Q: How does a binder cover a greasy patch ringed by charged side chains, many of them acidic? That is the problem posed by this site on a carrier domain-containing protein from Nocardioidaceae.

The target sequence is: MDPRRVRQVAELVELVTGTPAGDVRPEHRFVDDLRVDSLSMIEVLEGFERRLGVRVPDAVTRELVHVGDLVDFLAHQERRTPGA

The starting minibinder, 93 residues long, is: SLLMRVLFELLEEAAEKRPGDEKLQEIAEEFRKAESEEEKRRLFRREEEFVFSSKAFIEVVEEKINSDASEEEKYLYSKIYIFATRDYEAANR

The two are predicted to dock like this:
Amino acid sequence: MDPRRVRQVAELVELVTGTPAGDVRPEHRFVDDLRVDSLSMIEVLEGFERRLGVRVPDAVTRELVHVGDLVDFLAHQERRTPGA
Amino acid sequence: SLLMRVLFELLEEAAEKRPGDEKLQEIAEEFRKAESEEEKRRLFRREEEFVFSSKAFIEVVEEKINSDASEEEKYLYSKIYIFATRDYEAANR
Repeated sequence: MDPRRVRQVAELVELVTGTPAGDVRPEHRFVDDLRVDSLSMIEVLEGFERRLGVRVPDAVTRELVHVGDLVDFLAHQERRTPGA
Repeated sequence: SLLMRVLFELLEEAAEKRPGDEKLQEIAEEFRKAESEEEKRRLFRREEEFVFSSKAFIEVVEEKINSDASEEEKYLYSKIYIFATRDYEAANR
């Protein structure tokens, strides 16, 4: 897993939740480990689009459990749209 | 913030649909009185389970998804709907 993408997602989680980015790991679950509520999850997804230029589809949103799930999605998007 | 405006509008419309729901009315009034975005976020977070399980709230969100709202607003409505209805799927497993 690319450490740069992990850092990008972790910094976004910090902006929304206040949890230091260094304490956010790909194996952490948003709800069970980081205690991110639904409002904060929506803020994370809004910020994901604003900062990284990619909207998260509903199908992907429904399956989000771990921080790594967003990192994986970002990786797949960057392979499909390599810097237009 | 657009998200907080959207949530306020949804909550107000849900409260209008159920004028006899005292808790929904109280939550809507507290949200209206809140003076900062941080206070609004804290209020919503405190009452999230009640609001997101409210049938009136979910119905309003569905209406907004199918409206002529902007694409930015519809993106947020869809995310709100997903997180509000995930508990239904868990209960029906």

A: All structures and binding effects discussed here are computed, and none is measured. At the start, binder helix 5 lays Lys79 and Phe83 against target Ile42, Leu45 and Thr61. Binder helix 3 meets target Asp37, Ser38, Leu39 and Glu43, while binder Leu3 reaches in from helix 1. Each variant is built on the template, meaning the best design so far.

Q: Binder Ile82, in helix 5, rests against target Asp58, Thr61 and Arg62. What does I82W do?

A: Predicted binding is essentially unchanged, so the template stays. Tryptophan keeps target Thr61 and Arg62 but leaves Asp58, and binder Arg86 gains a hydrogen bond to target Ser38. The extra bulk seems tolerated without being useful.

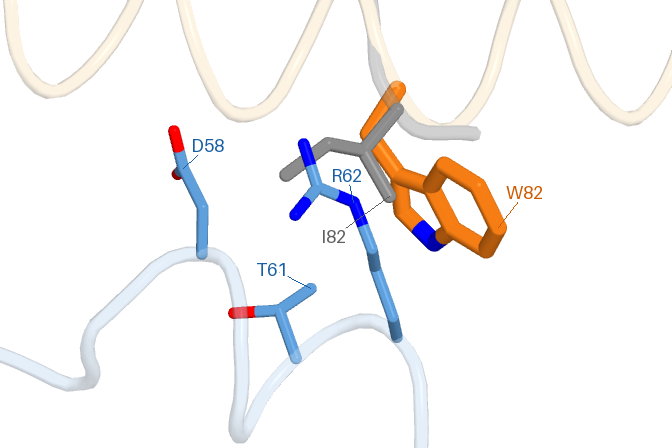
I82W, with the old side chain gray, the new one orange, and target Asp58, Thr61 and Arg62 blue. Throughout, dashed lines are the polar contacts of just the one model drawn; the text goes by what most predictions agree on, which may be fewer bonds.

Q: A turn along that helix, binder Arg86 only grazes target Thr61, Arg62 and Leu64. What about R86I?

A: The variant is expected to bind about as well, and it is not kept. Isoleucine merely brushes target Arg62, so it probably buries too little surface to matter.

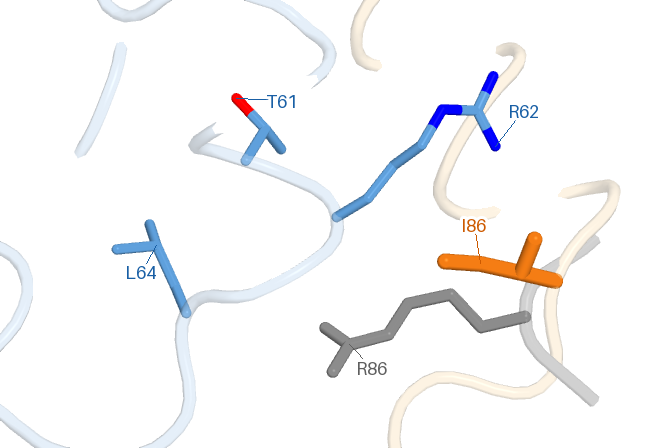
R86I beside target Thr61, Arg62 and Leu64.

Q: Binder Phe83 nestles among target Ser38, Met41, Ile42, Leu45 and Thr61. How does F83W fare?

A: Predicted binding is reduced, and phenylalanine stays. Tryptophan retains those neighbours and hydrogen-bonds to target Ser38. Binder Tyr75 gains a hydrogen bond to the target Leu45 backbone and binder Tyr88 meets target Val31, but binder Lys79 loses target Ile42. The larger ring may disturb the packing around it.

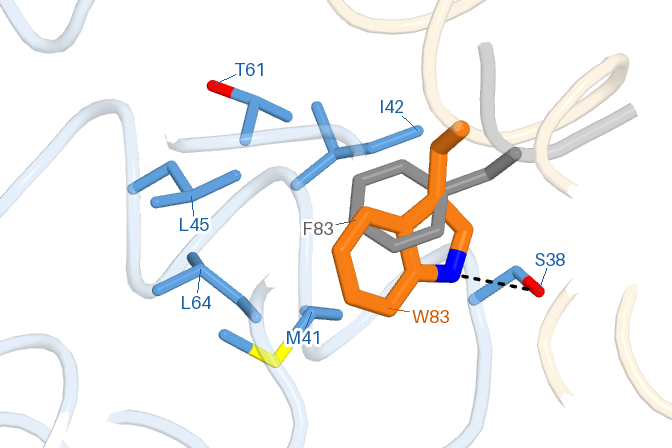
F83W among target Ser38, Met41, Ile42, Leu45 and Thr61.

Q: Binder Ala56, in helix 4, has no lasting contact with the target. What happens with A56V?

A: This variant is expected to be a stronger binder and becomes the template. Valine makes no lasting contact either, so the interface does not explain the gain. One possibility is tighter packing within the binder.

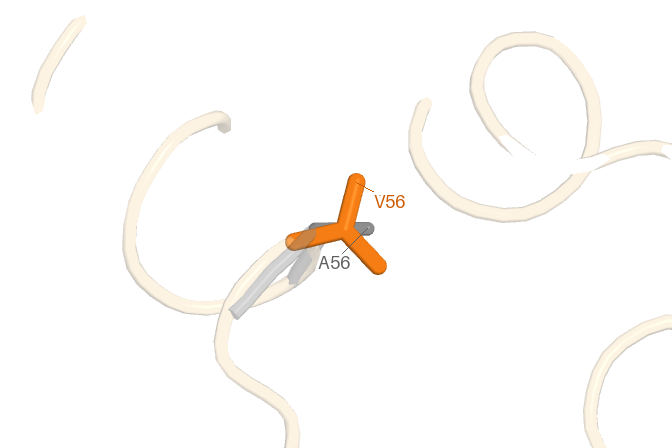
A56V, with no target residue near enough to draw.

Q: Binder Glu71, in helix 5, lightly touches target Arg55. With Val56 in place, what does E71D do?

A: Predicted binding is greatly reduced, and the mutation is dropped. Aspartate keeps the charge on a shorter side chain and has no steady target partner, while binder Phe52 loses target Ile42. Those modest changes do not account for so large an effect.

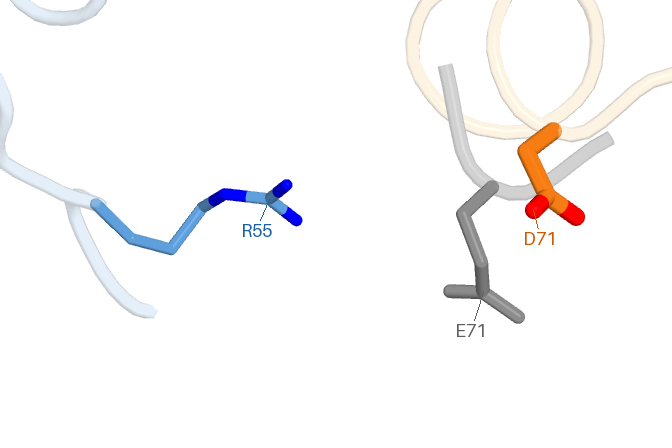
E71D near target Arg55.

Q: F83E puts an acid where the binder's ring meets target Ser38, Met41, Ile42, Leu45 and Thr61. What follows?

A: A weaker binder is expected, so the template stands. Glutamate reaches target Ser38, Met41 and Ile42 but not Leu45 or Thr61, and binder Asp87 loses its hydrogen bond to target Ser38. Taking a carboxylate out of water is probably costly on this largely nonpolar surface.

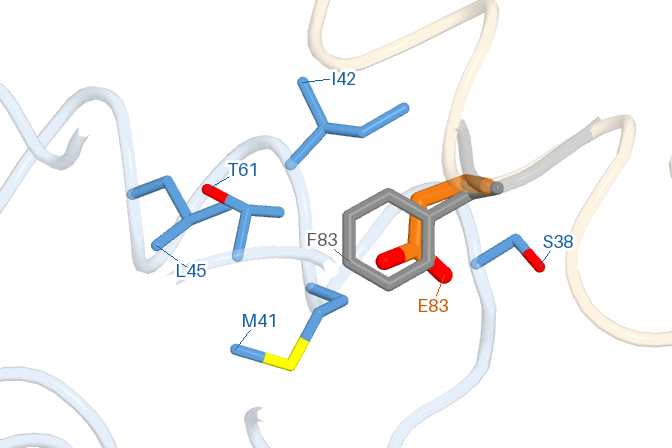
F83E with target Ser38, Met41, Ile42, Leu45 and Thr61.

Q: In helix 3, binder Arg41 forms a salt bridge with target Glu43. What is predicted for R41P?

A: Predicted binding holds roughly level, and arginine remains. Proline gives up the bridge and only skims target Leu39. The ion pair appears dispensable, and proline seems tolerated here despite its tendency to break helices.

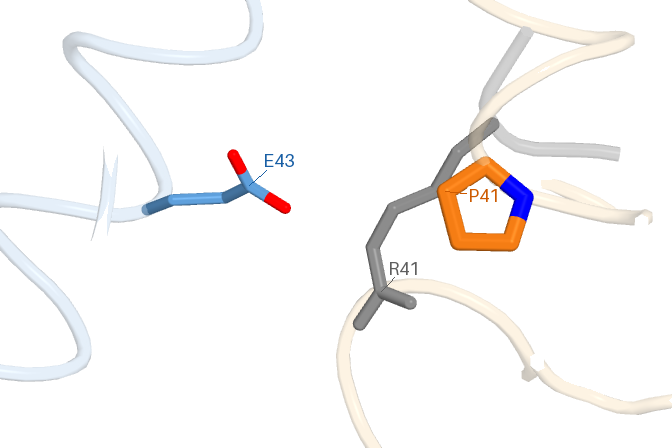
R41P near target Glu43.

Q: In the Val56 template, binder Phe83 still touches target Ser38, Met41, Ile42, Leu45 and Thr61. What does F83W do in this setting?

A: It is expected to be a much weaker binder and is set aside. Tryptophan contacts only target Met41, Ile42 and Thr61, and the hydrogen bond from binder Asp87 to target Ser38 disappears. The double ring is plausibly too large to seat well.

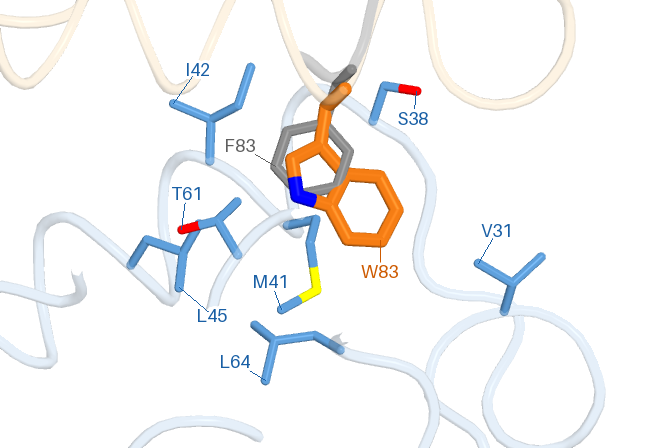
F83W amid target Val31, Ser38, Met41, Ile42, Leu45 and Thr61.

Q: And F83R, which offers those same neighbours of binder Phe83 a positive charge?

A: Predicted binding is sharply reduced, so Phe83 stays. Arginine touches only target Ser38, with a hydrogen bond. Binder Tyr75 trades its bond to the target Val56 backbone for contacts with target Glu46 and Glu49, and binder Lys79 no longer packs against target Thr61. Losing the ring's hydrophobic contacts is the likely cost.

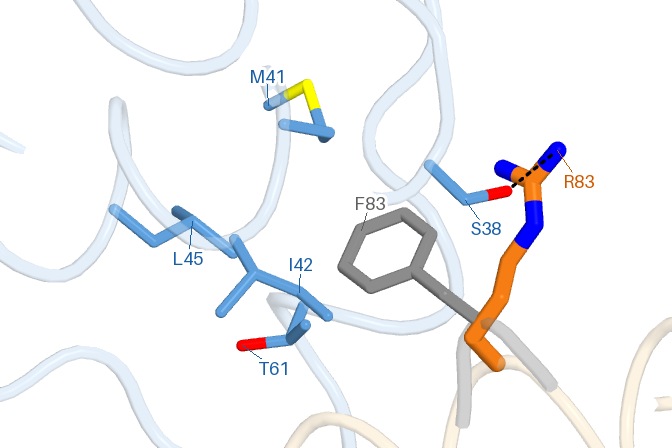
F83R facing target Ser38, Met41, Ile42, Leu45 and Thr61.

Q: Binder Phe52, in helix 3, leans on target Ser38 and Ile42. How about F52H?

A: There is little change in predicted binding, and the mutation is not adopted. Histidine just grazes target Ser38, and binder Glu48 stops packing against target Asp37. This phenyl ring apparently matters less than that of binder Phe83.

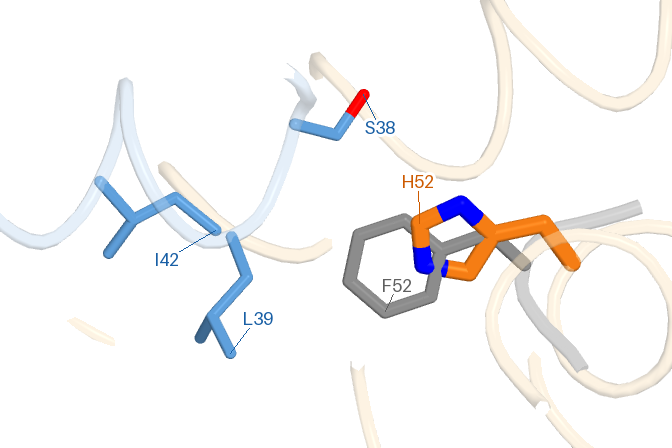
F52H beside target Ser38, Leu39 and Ile42.

Q: On the same helix, binder Arg45 forms salt bridges with target Asp37 and Glu43, lies against Leu39 and hydrogen-bonds to Ser40. What comes of R45N?

A: Predicted binding is reduced, leaving the template as it is. Asparagine makes only glancing contact with target Asp37 and Leu39. The arginine's network is gone, though one variant cannot establish that as the cause.

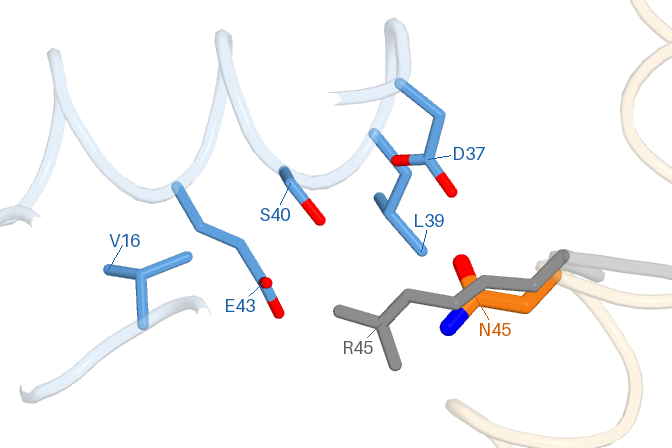
R45N with target Asp37, Leu39, Ser40 and Glu43.

Q: Binder Leu7, in helix 1, scarcely reaches target Leu39. What does L7A give?

A: It is expected to be a weaker binder, so leucine stays. Alanine still brushes target Leu39, but binder Glu48 and Tyr75 lose their bonds to the backbone of target Leu39 and Val56, respectively, and binder Phe52 leaves target Ile42. Binder Tyr75 picks up target Glu46 and Glu49, while binder Glu72 nears the like-charged target Glu46. The leucine may help position the binding helices.

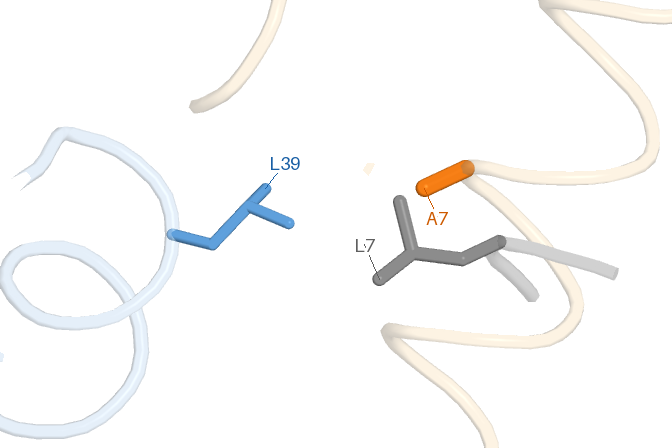
L7A near target Leu39.

Q: What if binder Arg41, with its salt bridge to target Glu43, takes the mutation R41N?

A: Predicted binding is about the same, and the template is retained. Asparagine hardly reaches target Glu43, and binder Phe44 loses target Leu39. As with proline, this suggests the bridge contributes little.

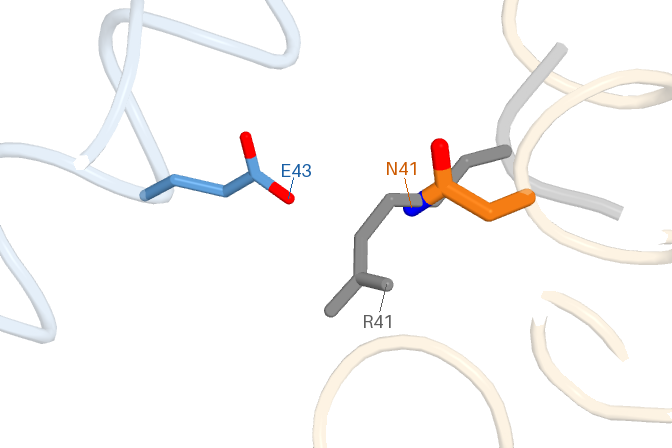
R41N beside target Glu43.

Q: R45D reverses the charge where binder Arg45 engages target Asp37, Leu39, Ser40 and Glu43. What is the result?

A: No appreciable change in binding is predicted, and the variant is not carried forward. Aspartate loses those interactions and sits near the like charge of target Asp37, while binder Arg41 gains contact with target Leu39. That might compensate, but the contacts do not really explain why aspartate fares better than asparagine.

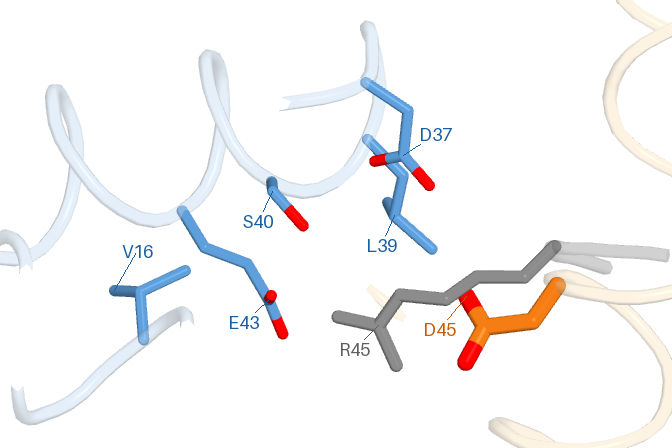
R45D among target Asp37, Leu39, Ser40 and Glu43.

Q: And R45S, with a small hydroxyl in place of that same arginine network?

A: Here predicted binding is reduced, so Arg45 remains. Serine hydrogen-bonds to target Asp37, and binder Leu7 settles against target Leu39. Binder Glu48 loses its bond to the target Leu39 backbone, binder Phe52 leaves target Ile42, and binder Tyr75 shifts from target Arg55 to Glu46 and Glu49. Since aspartate is tolerated, lost positive charge alone cannot explain this position.

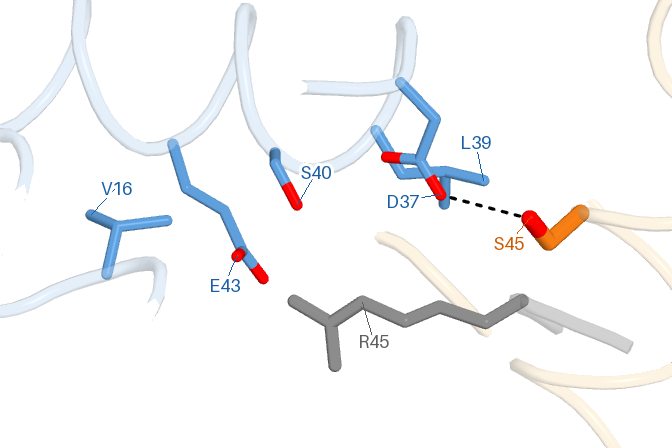
R45S facing target Asp37, Leu39, Ser40 and Glu43.

Q: Binder Glu48, in helix 3, hydrogen-bonds to the target's Ser38 side chain and the backbone of Ser38 and Leu39, while lying against target Asp37. What does E48Q do?

A: Predicted binding is improved, and Gln48 joins Val56 in the template. Glutamine keeps the backbone bonds, gives up the target Ser38 side chain and hydrogen-bonds to target Asp37. Binder Phe83 also loses touch with target Ser38. The likely gain comes from replacing repulsion between acids with a hydrogen bond, at nearly the same side-chain size.

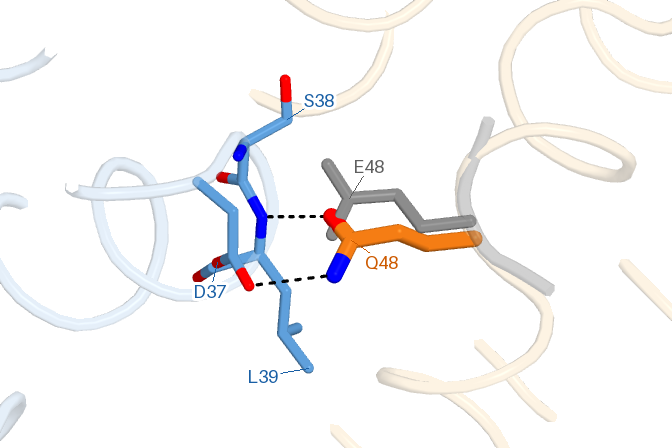
E48Q with target Asp37, Ser38 and Leu39.

Q: Binder Phe83 now sits against target Met41, Ile42, Leu45 and Thr61. How does F83Y compare?

A: Predicted binding is effectively unchanged, and phenylalanine is kept. Tyrosine holds target Met41, Ile42 and Thr61, exchanging Leu45 for Ser38. A single aromatic ring seems to fit where a larger ring or a charge does not.

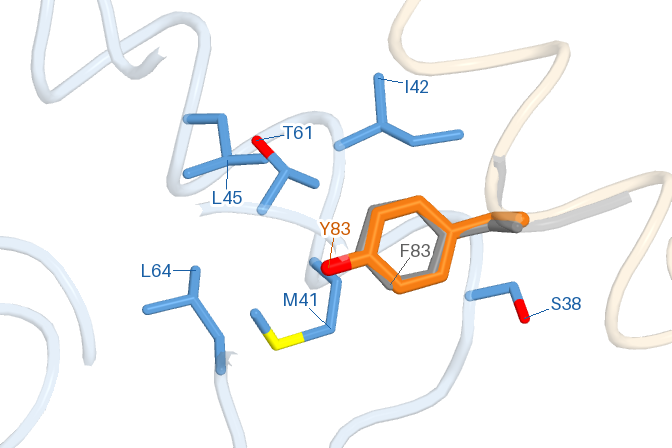
F83Y among target Ser38, Met41, Ile42, Leu45 and Thr61.

Q: Which design comes out best overall?

A: A56V+E48Q, which is expected to be a stronger binder than the starting design and has a confidently predicted interface.

Its sequence is: SLLMRVLFELLEEAAEKRPGDEKLQEIAEEFRKAESEEEKRRLFRREQEFVFSSKVFIEVVEEKINSDASEEEKYLYSKIYIFATRDYEAANR

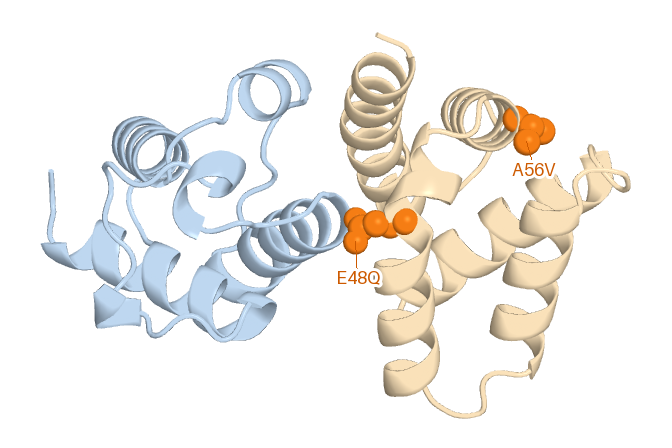
The final complex, with the target pale blue, the binder pale orange and the A56V+E48Q side chains as orange spheres.

Q: What does this target want from a binder?

A: The predictions favor phenylalanine or tyrosine at binder position 83, over target Met41, Ile42 and Thr61, and disfavor tryptophan, glutamate and arginine there. At binder position 48 they prefer neutral glutamine, which bonds to target Asp37 and the adjoining backbone. Binder Tyr75 and Lys79 hold the target Val56 backbone, with the lysine also pairing with target Asp58, though no variant tests either directly.

They also favor valine at binder position 56 and keeping binder Leu7 and Glu71 unshortened, although these residues make little or no target contact. At binder position 45, arginine or aspartate is preferred to asparagine or serine, for unclear reasons. Binder positions 41, 52, 82 and 86 accept the substitutions tried without a predicted gain.